# Redesigning a minibinder against a bacterial DDE Tnp4 domain-containing protein

The target is a DDE Tnp4 domain-containing protein from bacteria, and the binder is a minibinder of 89 residues.

Target sequence: MNVGTVFRWKDFPDPRDGGVKARWFIYLGDSGYLSQVLIAYPCTTTSQINHFQDGGDRRSHDHYLFKKSPKSPFEEDCILDFDEPPHTPRKSSLENNLSIEEKGELDEQTLRMIYNRVCRSRTYSKVILMDIHESFNKAGITGLKKPK

Starting design: DEKEAERFISFLLHQVQDSAIYGLSAEDLKEEIKEKGYDDALEEYGKKADKDKEGLKKKLVKYIKYYLGDFDNPDEIAEKAIELIKELA

Folding the sequences together gives this model.
């Protein structure tokens, strides 16, 4: 799995119902091999577009709409919410996981936009942002401003 | 308001995780809490930790499982987060 890989996690835990629900993610990197614990940085998307429209409870969130298209790895219109808290599972939880389906990769221009938006977010810690910066750089996405 | 609480809780849990990985100081964590605008939330949760520690712990375990994923010790991480709230508040 690479920086910019879009994947679907079929049996992702749903804290509201206590069951599982399929959820879509973009892989933003990991904590690197110098960490004692390898942590992955997937960010989630949602098809619940109405929450970001007029009258929706997330209408003021920084977000980006991925329109359904033949070139998109997403199967329907979905939103990346940059005010949604990040997920930080162990990297090993993504490896050899039969519940994970890789769907494609985002292009560099889109990944540069995502980087700039997550760097402005109140929900990403400085440590996580530095790990994402290094992960993007190693993937060949260079010239990114370091997080403050 | 419930979303602000969710943002703060998730941020705090990541700070506990980050501290375990990189050895961050309490002053670094407090400075970042201030920079991200969570001072009021930290104070509010300090009061909750004093008033109903077990209720707060249950809430934290739920968020740990959701945002941090599979951990062998979610109760232990929740206890560390409560200790951090009390130290920084």
């Amino acid at each position: 799995m690479n920086v910019g890989t879009v994947f679907r996690w079929k049996d992702f835990p749903d804290p509201r119902d206590g069951g599982v629900k399929a959820r879509w993610f973009i892989y933003l990197g990991d904590s690197g091999y110098l960490s004692q614990v390898l942590i992955a940085y997937p960010c989630t998307t949602t098809s619940q577009i109405n929450h970001f429209q007029d009258g929706g409870d997330r209408r003021s969130h920084d977000h980006y709409l991925f329109k359904k298209s033949p070139k998109s790895p997403f199967e329907e219109d979905c939103i990346l919410d940059f005010d949604e808290p990040p997920h930080t599972p162990r990297k090993s939880s993504l490896e050899n996981n039969l519940s994970i389906e890789e769907k494609g990769e985002l292009d560099e221009q889109t990944l540069r936009m995502i980087y700039n938006r997550v760097c402005r977010s109140r929900t990403y810690s400085k440590v996580i942002l530095m790990d994402i910066h290094e992960s993007f750089n190693k993937a060949g996405i260079t010239g990114l401003k370091k997080p403050k | 308001d419930e979303k602000e609480a969710e943002r703060f809780i998730s941020f705090l849990l990541h700070q506990v995780q980050d501290s375990a990985i990189y050895g961050l100081s309490a002053e670094d964590l407090k400075e970042e809490i201030k920079e991200k605008g969570y001072d009021d939330a930290l104070e509010e949760y300090g009061k909750k930790a004093d008033k109903d520690k077990e209720g707060l712990k249950k809430k934290l375990v739920k968020y740990i499982k959701y945002y941090l994923g599979d951990f062998d010790n979610p109760d232990e991480i929740a206890e560390k987060a409560i200790e951090l709230i009390k130290e920084l508040a």

Structures and outcomes alike come from a structure prediction model; none of them has been measured in the laboratory.

## E32D, Y38K and K62E

With E32D, Y38K and K62E on the binder, predicted binding falls far below that of the best design so far, which at this point is the starting design. Glu32, on helix 2, hydrogen-bonds through its side chain to the backbone of the target's Lys126 and packs against that residue. Tyr38, at helix 3, does the same with the target's Arg122, and Lys62, on helix 4, rests on the target's Pro15. The model finds no reliable bound arrangement for the variant, so its new contacts can't be read. One likely problem is Y38K, which puts a positive charge where the neighbour is an arginine. The starting design is kept.

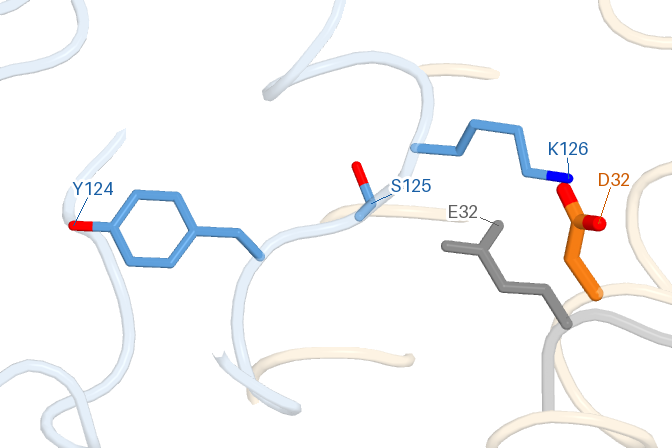
E32D on the binder, laid onto the earlier design's pose, with the old side chain in gray, the new one in orange and the target's Tyr124, Ser125 and Lys126 in blue. Each close-up shows one of several predicted models, with close polar atoms joined by dashes; a bond that most other predictions lack is treated as absent in the text.

## H14Y and Q17L

In the event of H14Y and Q17L, affinity for the target will probably decrease, and the predicted drop is large. Both residues lie on helix 1. His14 hydrogen-bonds to the target's Thr88 and to the backbone of Pro86, and packs on Pro86, Thr88 and Ile128. Gln17 packs on the target's Ile39 and hydrogen-bonds to Thr88. The variant's pose is too uncertain to show what replaces these contacts. Leucine at 17 cannot make a side-chain hydrogen bond, which may be part of the cost. The starting design stays the best.

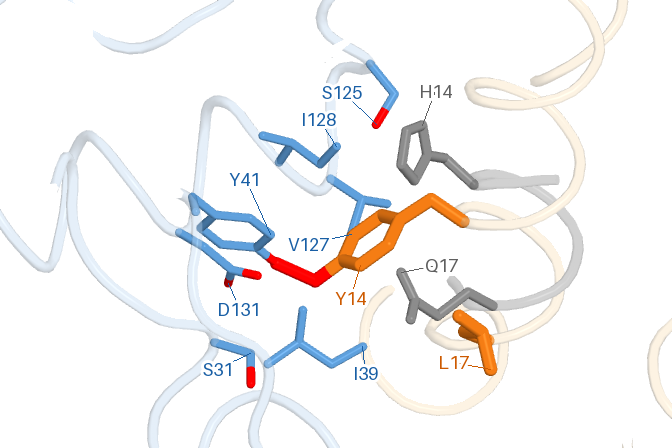
H14Y and Q17L on the binder, with the target's Ser31, Ile39, Tyr41, Ser125, Val127, Ile128 and Asp131.

## F11L, D18N and E32D

Relative to the best design so far, F11L, D18N and E32D together greatly weaken the predicted association with the target. Phe11 and Asp18 are on helix 1: the first packs on the target's Ser125, while the second hydrogen-bonds to Ser125 and packs on Val127. Glu32 is the helix 2 residue that holds Lys126. Again the model does not settle on a bound pose. F11L gives up an aromatic ring for a smaller side chain, a plausible loss of contact surface, but the three mutations can't be separated. The starting design is retained.

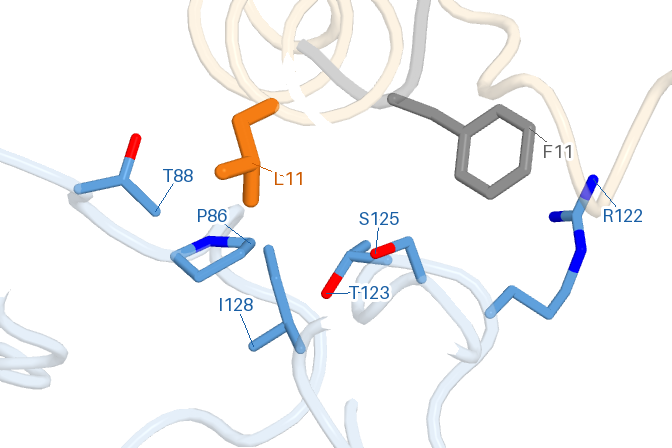
F11L on the binder, laid onto the earlier design's pose, with the target's Pro86, Thr88, Arg122, Thr123, Ser125 and Ile128.

## S10Y, Q17S and E35Q

Swapping in S10Y, Q17S and E35Q is predicted to leave the binder a much weaker binder of the target. Ser10, on helix 1, sits against the target's Pro85; Gln17, two turns further on, reaches Ile39 and Thr88; Glu35, on helix 2, forms a salt bridge with Lys126. The variant has no dependable pose to compare. A likely contributor is S10Y, since a bulky ring replaces a very small side chain already in contact with the target. The best design so far does not change.

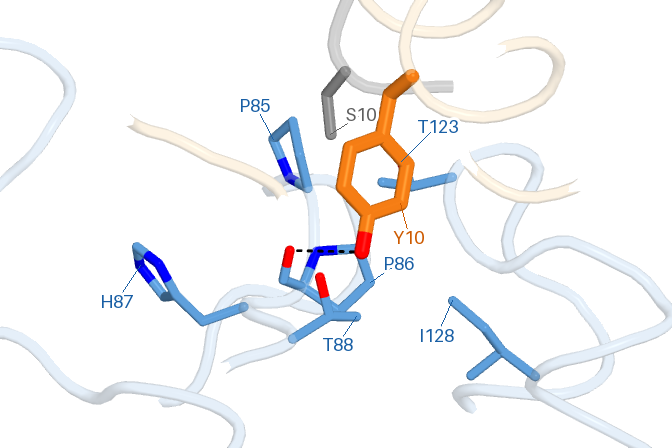
S10Y on the binder, with the target's Pro85, Pro86, His87, Thr88, Thr123 and Ile128.

## D18N and E32K

Grafting D18N and E32K onto the best design so far greatly loosens its predicted grip on the target. Before the change, Asp18 hydrogen-bonds to the target's Ser125 and packs on Val127, and Glu32 holds Lys126. Afterwards, the binding pose is no longer predicted with confidence. E32K is the easier mutation to fault: it probably sets a lysine against the target's own Lys126, turning attraction into repulsion. The variant is dropped.

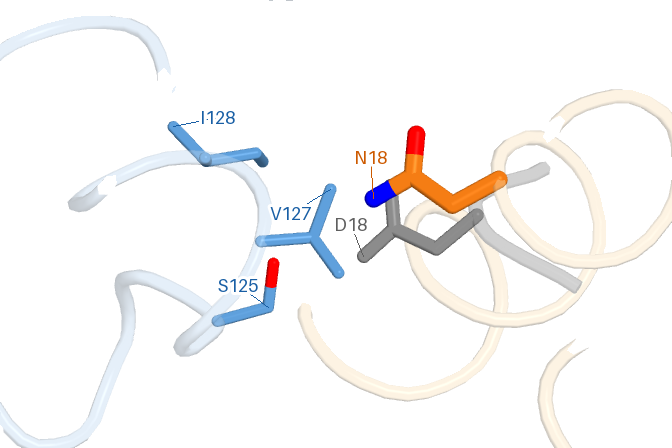
D18N on the binder, laid onto the earlier design's pose, with the target's Ser125, Val127 and Ile128.

## K3V, E4F and K36Y

Incorporating K3V, E4F and K36Y is predicted to reduce affinity by a wide margin. Near the start of helix 1, Lys3 forms a salt bridge with the target's Asp57 and Glu4 forms one with Arg122. Lys36, at the end of helix 2, packs on Arg122, hydrogen-bonds to it through its own backbone, and uses its side chain to reach the backbone of Tyr124. The variant's contacts are unresolved. All three mutations remove a charge, and two of those charges were paired with opposite ones on the target, which may account for much of the loss. The starting design stands.

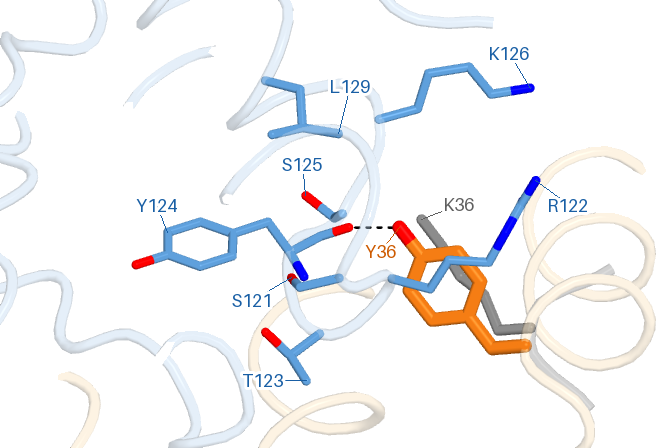
K36Y on the binder, with the target's Ser121, Arg122, Tyr124, Ser125 and Lys126 among the residues drawn.

## D18H and I21V

With D18H and I21V on the binder, predicted binding rises above that of the best design so far. Asp18 had only Ser125 and Val127 as partners. His18 gives up the Ser125 hydrogen bond but packs on the target's Ile39, Tyr41, Val127 and Ile128, and hydrogen-bonds to Tyr41. Val21, one turn along helix 1, still packs on Ser35 as Ile21 did. Gln17 also gains a hydrogen bond to the backbone of Thr88. A ring that can both pack and hydrogen-bond seems to suit this mostly nonpolar patch better than a charged carboxylate, though the two mutations were made together. Both are carried forward in the new best design so far.

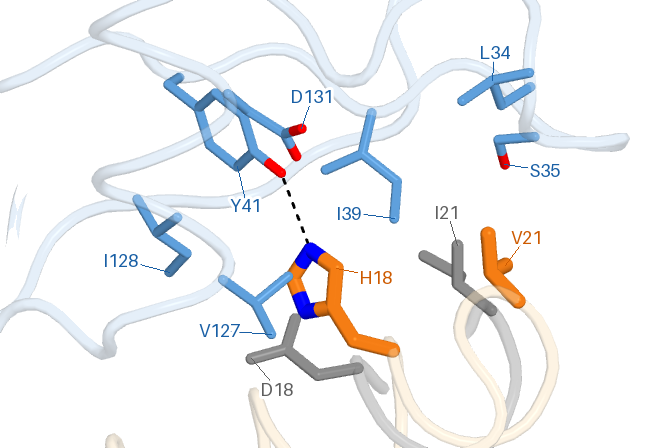
D18H and I21V on the binder, with the target's Leu34, Ser35, Ile39, Tyr41, Val127, Ile128 and Asp131.

## E4Q, Q17Y and Y63W

In the event of E4Q, Q17Y and Y63W, affinity for the target will probably decrease, again by a large predicted amount. Gln4 only grazes Arg122, where Glu4 had a salt bridge. Tyr17 still packs on Ile39 but loses both hydrogen bonds to Thr88. Position 63, on helix 4, has no lasting contact with the target in either version. Elsewhere, His18 no longer packs on Ile39, and Gly37 and Tyr38 lose contacts with Arg122. Neutral glutamine cannot replace the charge pairing of Glu4, a probable part of the decline. The D18H and I21V design remains the best.

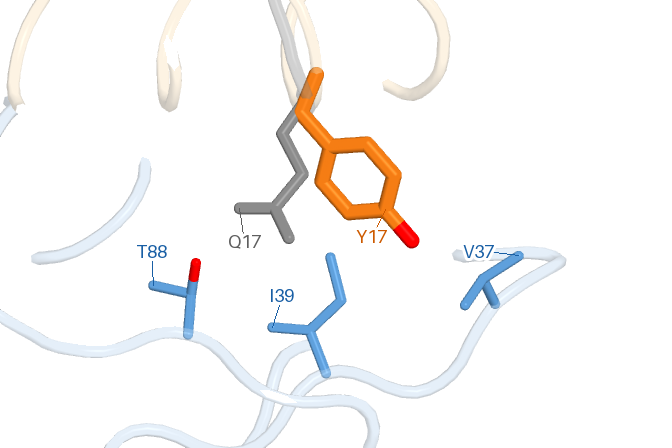
Q17Y on the binder, with the target's Val37, Ile39 and Thr88.

## I9L, A20V and E87K

Relative to the best design so far, I9L, A20V and E87K together strengthen the predicted association with the target. Positions 9 and 20 are on helix 1 and position 87 is on helix 5, and none of them has a steady contact with the target before or after. The one listed change at the interface is a loss, as Leu24 stops packing on Val127. The contacts therefore do not explain the gain. An effect on the binder's own fold is possible, but nothing here shows it. All three mutations are carried forward.

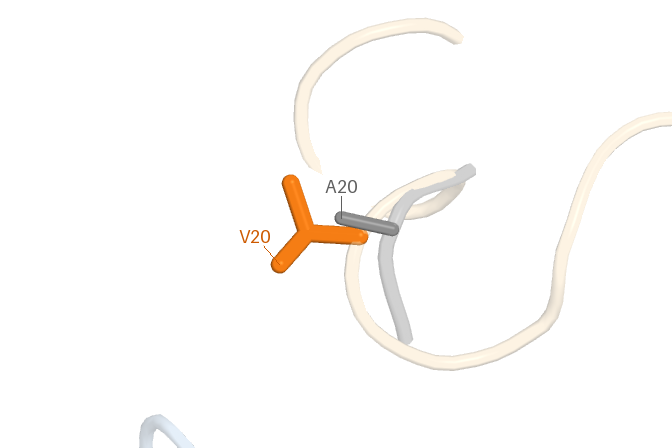
A20V on the binder, with no target residue close enough to be drawn.

## Y22Q, E32R and Y67R

Swapping in Y22Q, E32R and Y67R is predicted to leave the binder a far weaker binder of the target. Tyr22, on helix 1, packs on Val127 and hydrogen-bonds to Asp131. Tyr67, on helix 4, packs on Pro85 and His87, hydrogen-bonds to Glu84, and shares a backbone-to-backbone hydrogen bond with Thr88. The variant's pose can't be trusted, so the fate of these contacts is unknown. E32R probably hurts as a positive charge facing Lys126. The best design so far is unchanged.

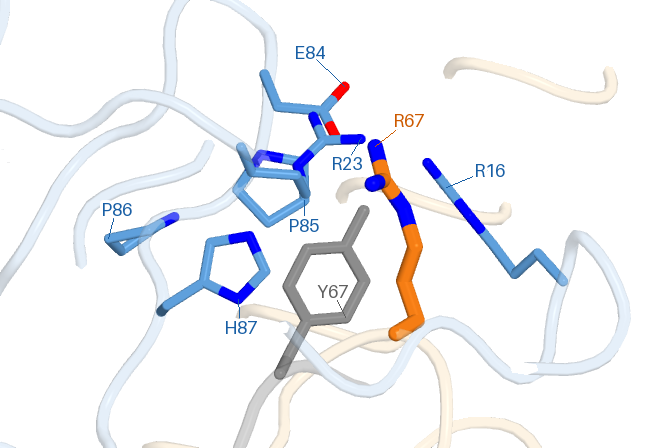
Y67R on the binder, laid onto the earlier design's pose, with the target's Arg16, Arg23, Glu84, Pro85, Pro86 and His87.

## E32N and E35D

Grafting E32N and E35D onto the best design so far loosens its predicted grip on the target, a plain loss rather than a large one. Here the pose can be read. Asn32 has no steady contact, so both the hydrogen bond to the backbone of Lys126 and the packing on it are gone. Asp35 loses the slight touch Glu35 had on the same lysine. Lys36 gains a hydrogen bond to the backbone of Ser121, evidently not enough to compensate. Both new side chains are shorter, which probably explains why they fall short of Lys126. The variant is set aside.

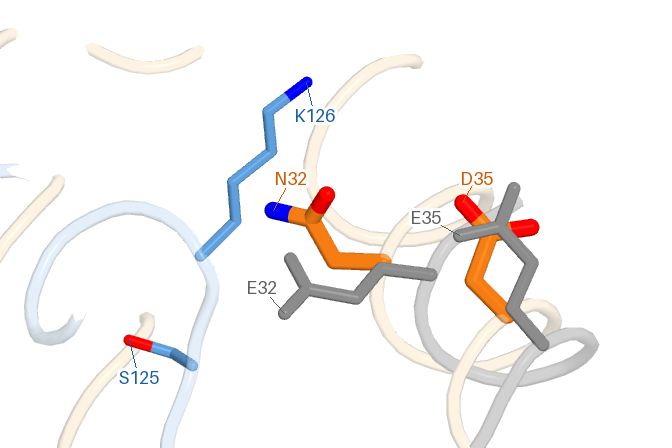
E32N and E35D on the binder, with the target's Ser125 and Lys126.

## E4L and E32D

Incorporating E4L and E32D is predicted to reduce affinity severely. Asp32 keeps the hydrogen bond to the backbone of Lys126 but no longer packs on it. Leu4 merely brushes Arg122, and Lys36 loses its hydrogen bond to the backbone of Tyr124. There are gains too: Lys3 hydrogen-bonds to the backbone of Asp57, Val21 packs on Val37, and Tyr22 packs on Ser35. The likeliest single cost is the Glu4 salt bridge, which leucine cannot make. The best design so far holds.

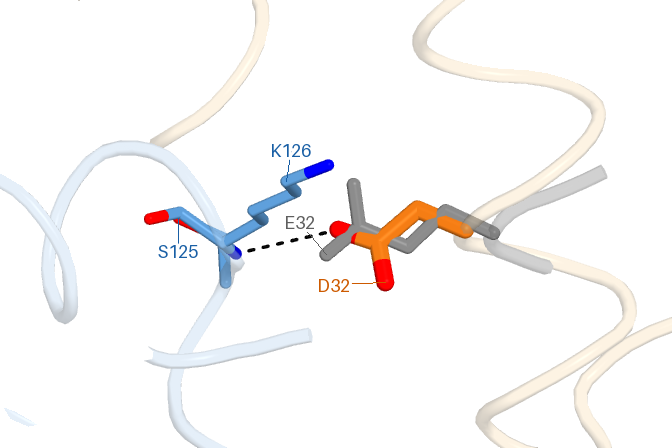
E32D on the binder, with the target's Ser125 and Lys126.

## Y38V and L68W

With Y38V and L68W on the binder, predicted binding drops far below that of the best design so far. Tyr38 packs on Arg122 and hydrogen-bonds to its backbone, while Leu68, on helix 4, makes only light contact with Thr88, Pro89 and Arg90. No trustworthy pose emerges for the variant. Valine has no side-chain group to hydrogen-bond with, so Y38V probably forfeits that link; the part played by the much larger tryptophan is unclear. Neither mutation is kept.

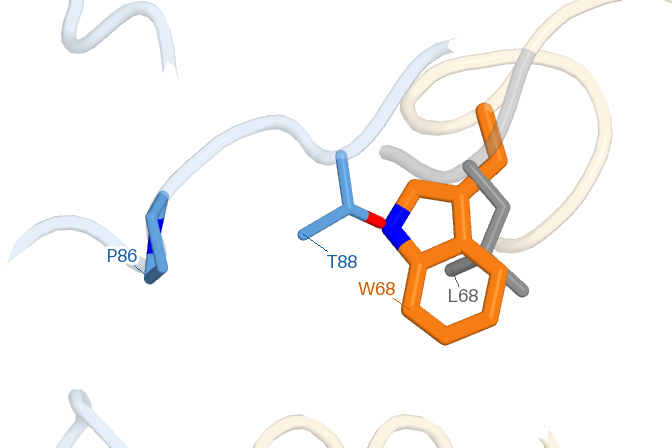
L68W on the binder, laid onto the earlier design's pose, with the target's Pro86 and Thr88.

## Y66A and L68H

In the event of Y66A and L68H, affinity for the target will probably decrease, with a large predicted loss. Tyr66, on helix 4, packs on the target's Phe12, Asp14, Pro15, Arg16 and His87, and hydrogen-bonds to Arg16 and Arg23 and, through its backbone, to His87. Ala66 barely reaches Pro15 and His87. His68 gains a hydrogen bond to Thr88 and Tyr67 gains one to Arg16, but His14 loses its contacts with Thr88 and the backbone of Pro86. Alanine is probably too small to fill the space the ring occupied. The best design so far is kept.

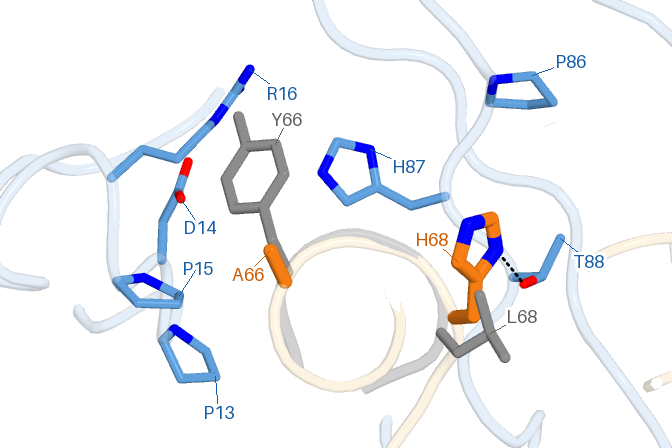
Y66A and L68H on the binder, with the target's Pro13, Asp14, Pro15, Arg16, Pro86, His87 and Thr88.

## Q17N, Y22I and E32Q

Relative to the best design so far, Q17N, Y22I and E32Q together greatly weaken the predicted association with the target. The three original side chains hydrogen-bond to Thr88, Asp131 and the backbone of Lys126 respectively. The variant's pose is not resolved. Isoleucine cannot hydrogen-bond to Asp131, a likely share of the loss, but the mutations are not isolated. The variant is discarded.

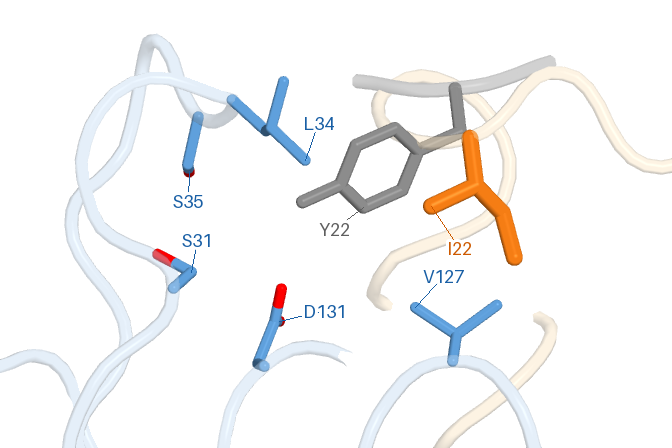
Y22I on the binder, laid onto the earlier design's pose, with the target's Ser31, Leu34, Ser35, Val127 and Asp131.

## K62R, K65E and Y66F

Swapping in K62R, K65E and Y66F is predicted to leave the binder an equally good binder of the target. Phe66 loses the hydrogen bonds to Arg16 and Arg23, yet still packs on Phe12, Pro15 and His87, now also packs on Arg23, and keeps its backbone hydrogen bond to His87. Positions 62 and 65 only skim Pro15 before and after. The aromatic ring at 66 thus seems to matter more than its hydroxyl, unless the other two mutations hide a cost. With no gain, the best design so far stays as it was.

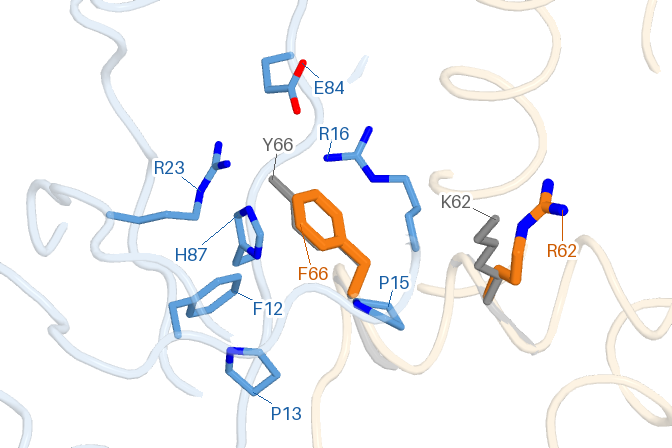
Y66F and K62R on the binder, with the target's Phe12, Pro13, Pro15, Arg16, Arg23, Glu84 and His87.

## E4Q, S10M and K36I

Grafting E4Q, S10M and K36I onto the best design so far greatly loosens its predicted grip on the target. Glu4 pairs with Arg122, Ser10 packs on Pro85, and Lys36 links to Arg122 and the backbone of Tyr124. The variant's own contacts can't be read with confidence. Isoleucine has no polar group to replace the lysine's link to Tyr124, and this probably contributes. None of the three is carried forward.

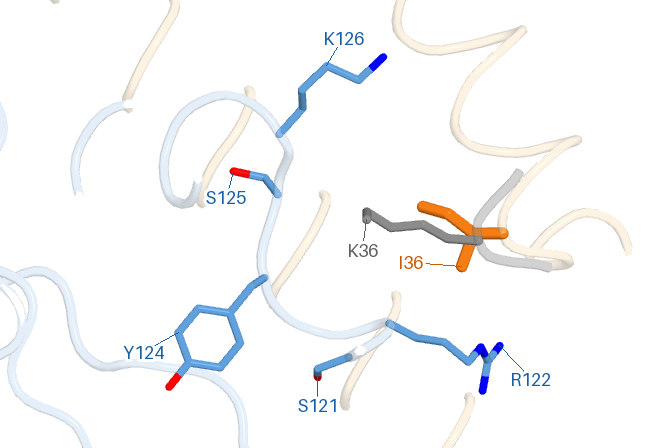
K36I on the binder, laid onto the earlier design's pose, with the target's Ser121, Arg122, Tyr124, Ser125 and Lys126.

## The overall best design

The best design overall is the one carrying D18H, I21V, I9L, A20V and E87K, predicted to bind far better than the starting design.

Final design: DEKEAERFLSFLLHQVQHSVVYGLSAEDLKEEIKEKGYDDALEEYGKKADKDKEGLKKKLVKYIKYYLGDFDNPDEIAEKAIELIKKLA

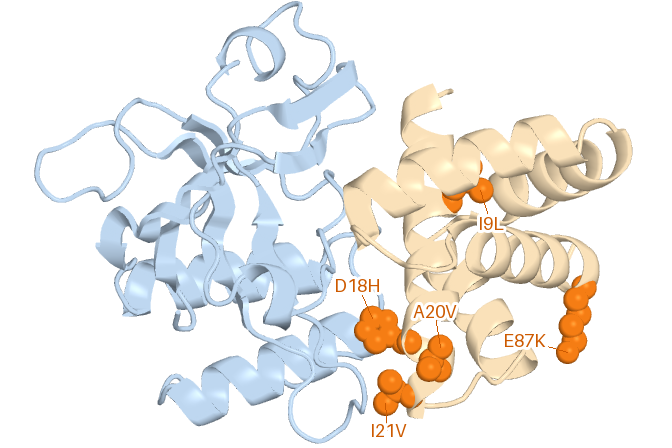
The whole final complex, with the target in pale blue, the binder in pale orange and the side chains that differ from the start as orange spheres.

## What this target wants from a binder

The predictions favor a helix 1 that mixes charge, small size and hydrogen bonding. Position 4 wants a glutamate for Arg122; glutamine, leucine and phenylalanine all appeared only in much weaker variants. Position 10 seems to want something small beside Pro85. Position 17 favors glutamine, which reaches both Ile39 and Thr88, and position 18 favors histidine over aspartate. Position 22 appears to need tyrosine, for Val127 and Asp131.

On helix 2, Glu32 is the most heavily tested residue. Every replacement, whether shorter, neutral or positive, came with a predicted loss, so a full-length acid facing Lys126 looks best. Lys36 and Tyr38 appear to secure the stretch from Arg122 to Tyr124. On helix 4, position 66 needs a large aromatic ring, with phenylalanine apparently as acceptable as tyrosine, and Tyr67 is best left alone.

What to avoid is positive charge facing Lys126 or Arg122, bulk at position 10, and side chains too short or too greasy to keep a hydrogen bond. Most mutations were tested in groups, so these are leanings rather than proofs, and the gain from I9L, A20V and E87K is a reminder that contacts do not account for everything.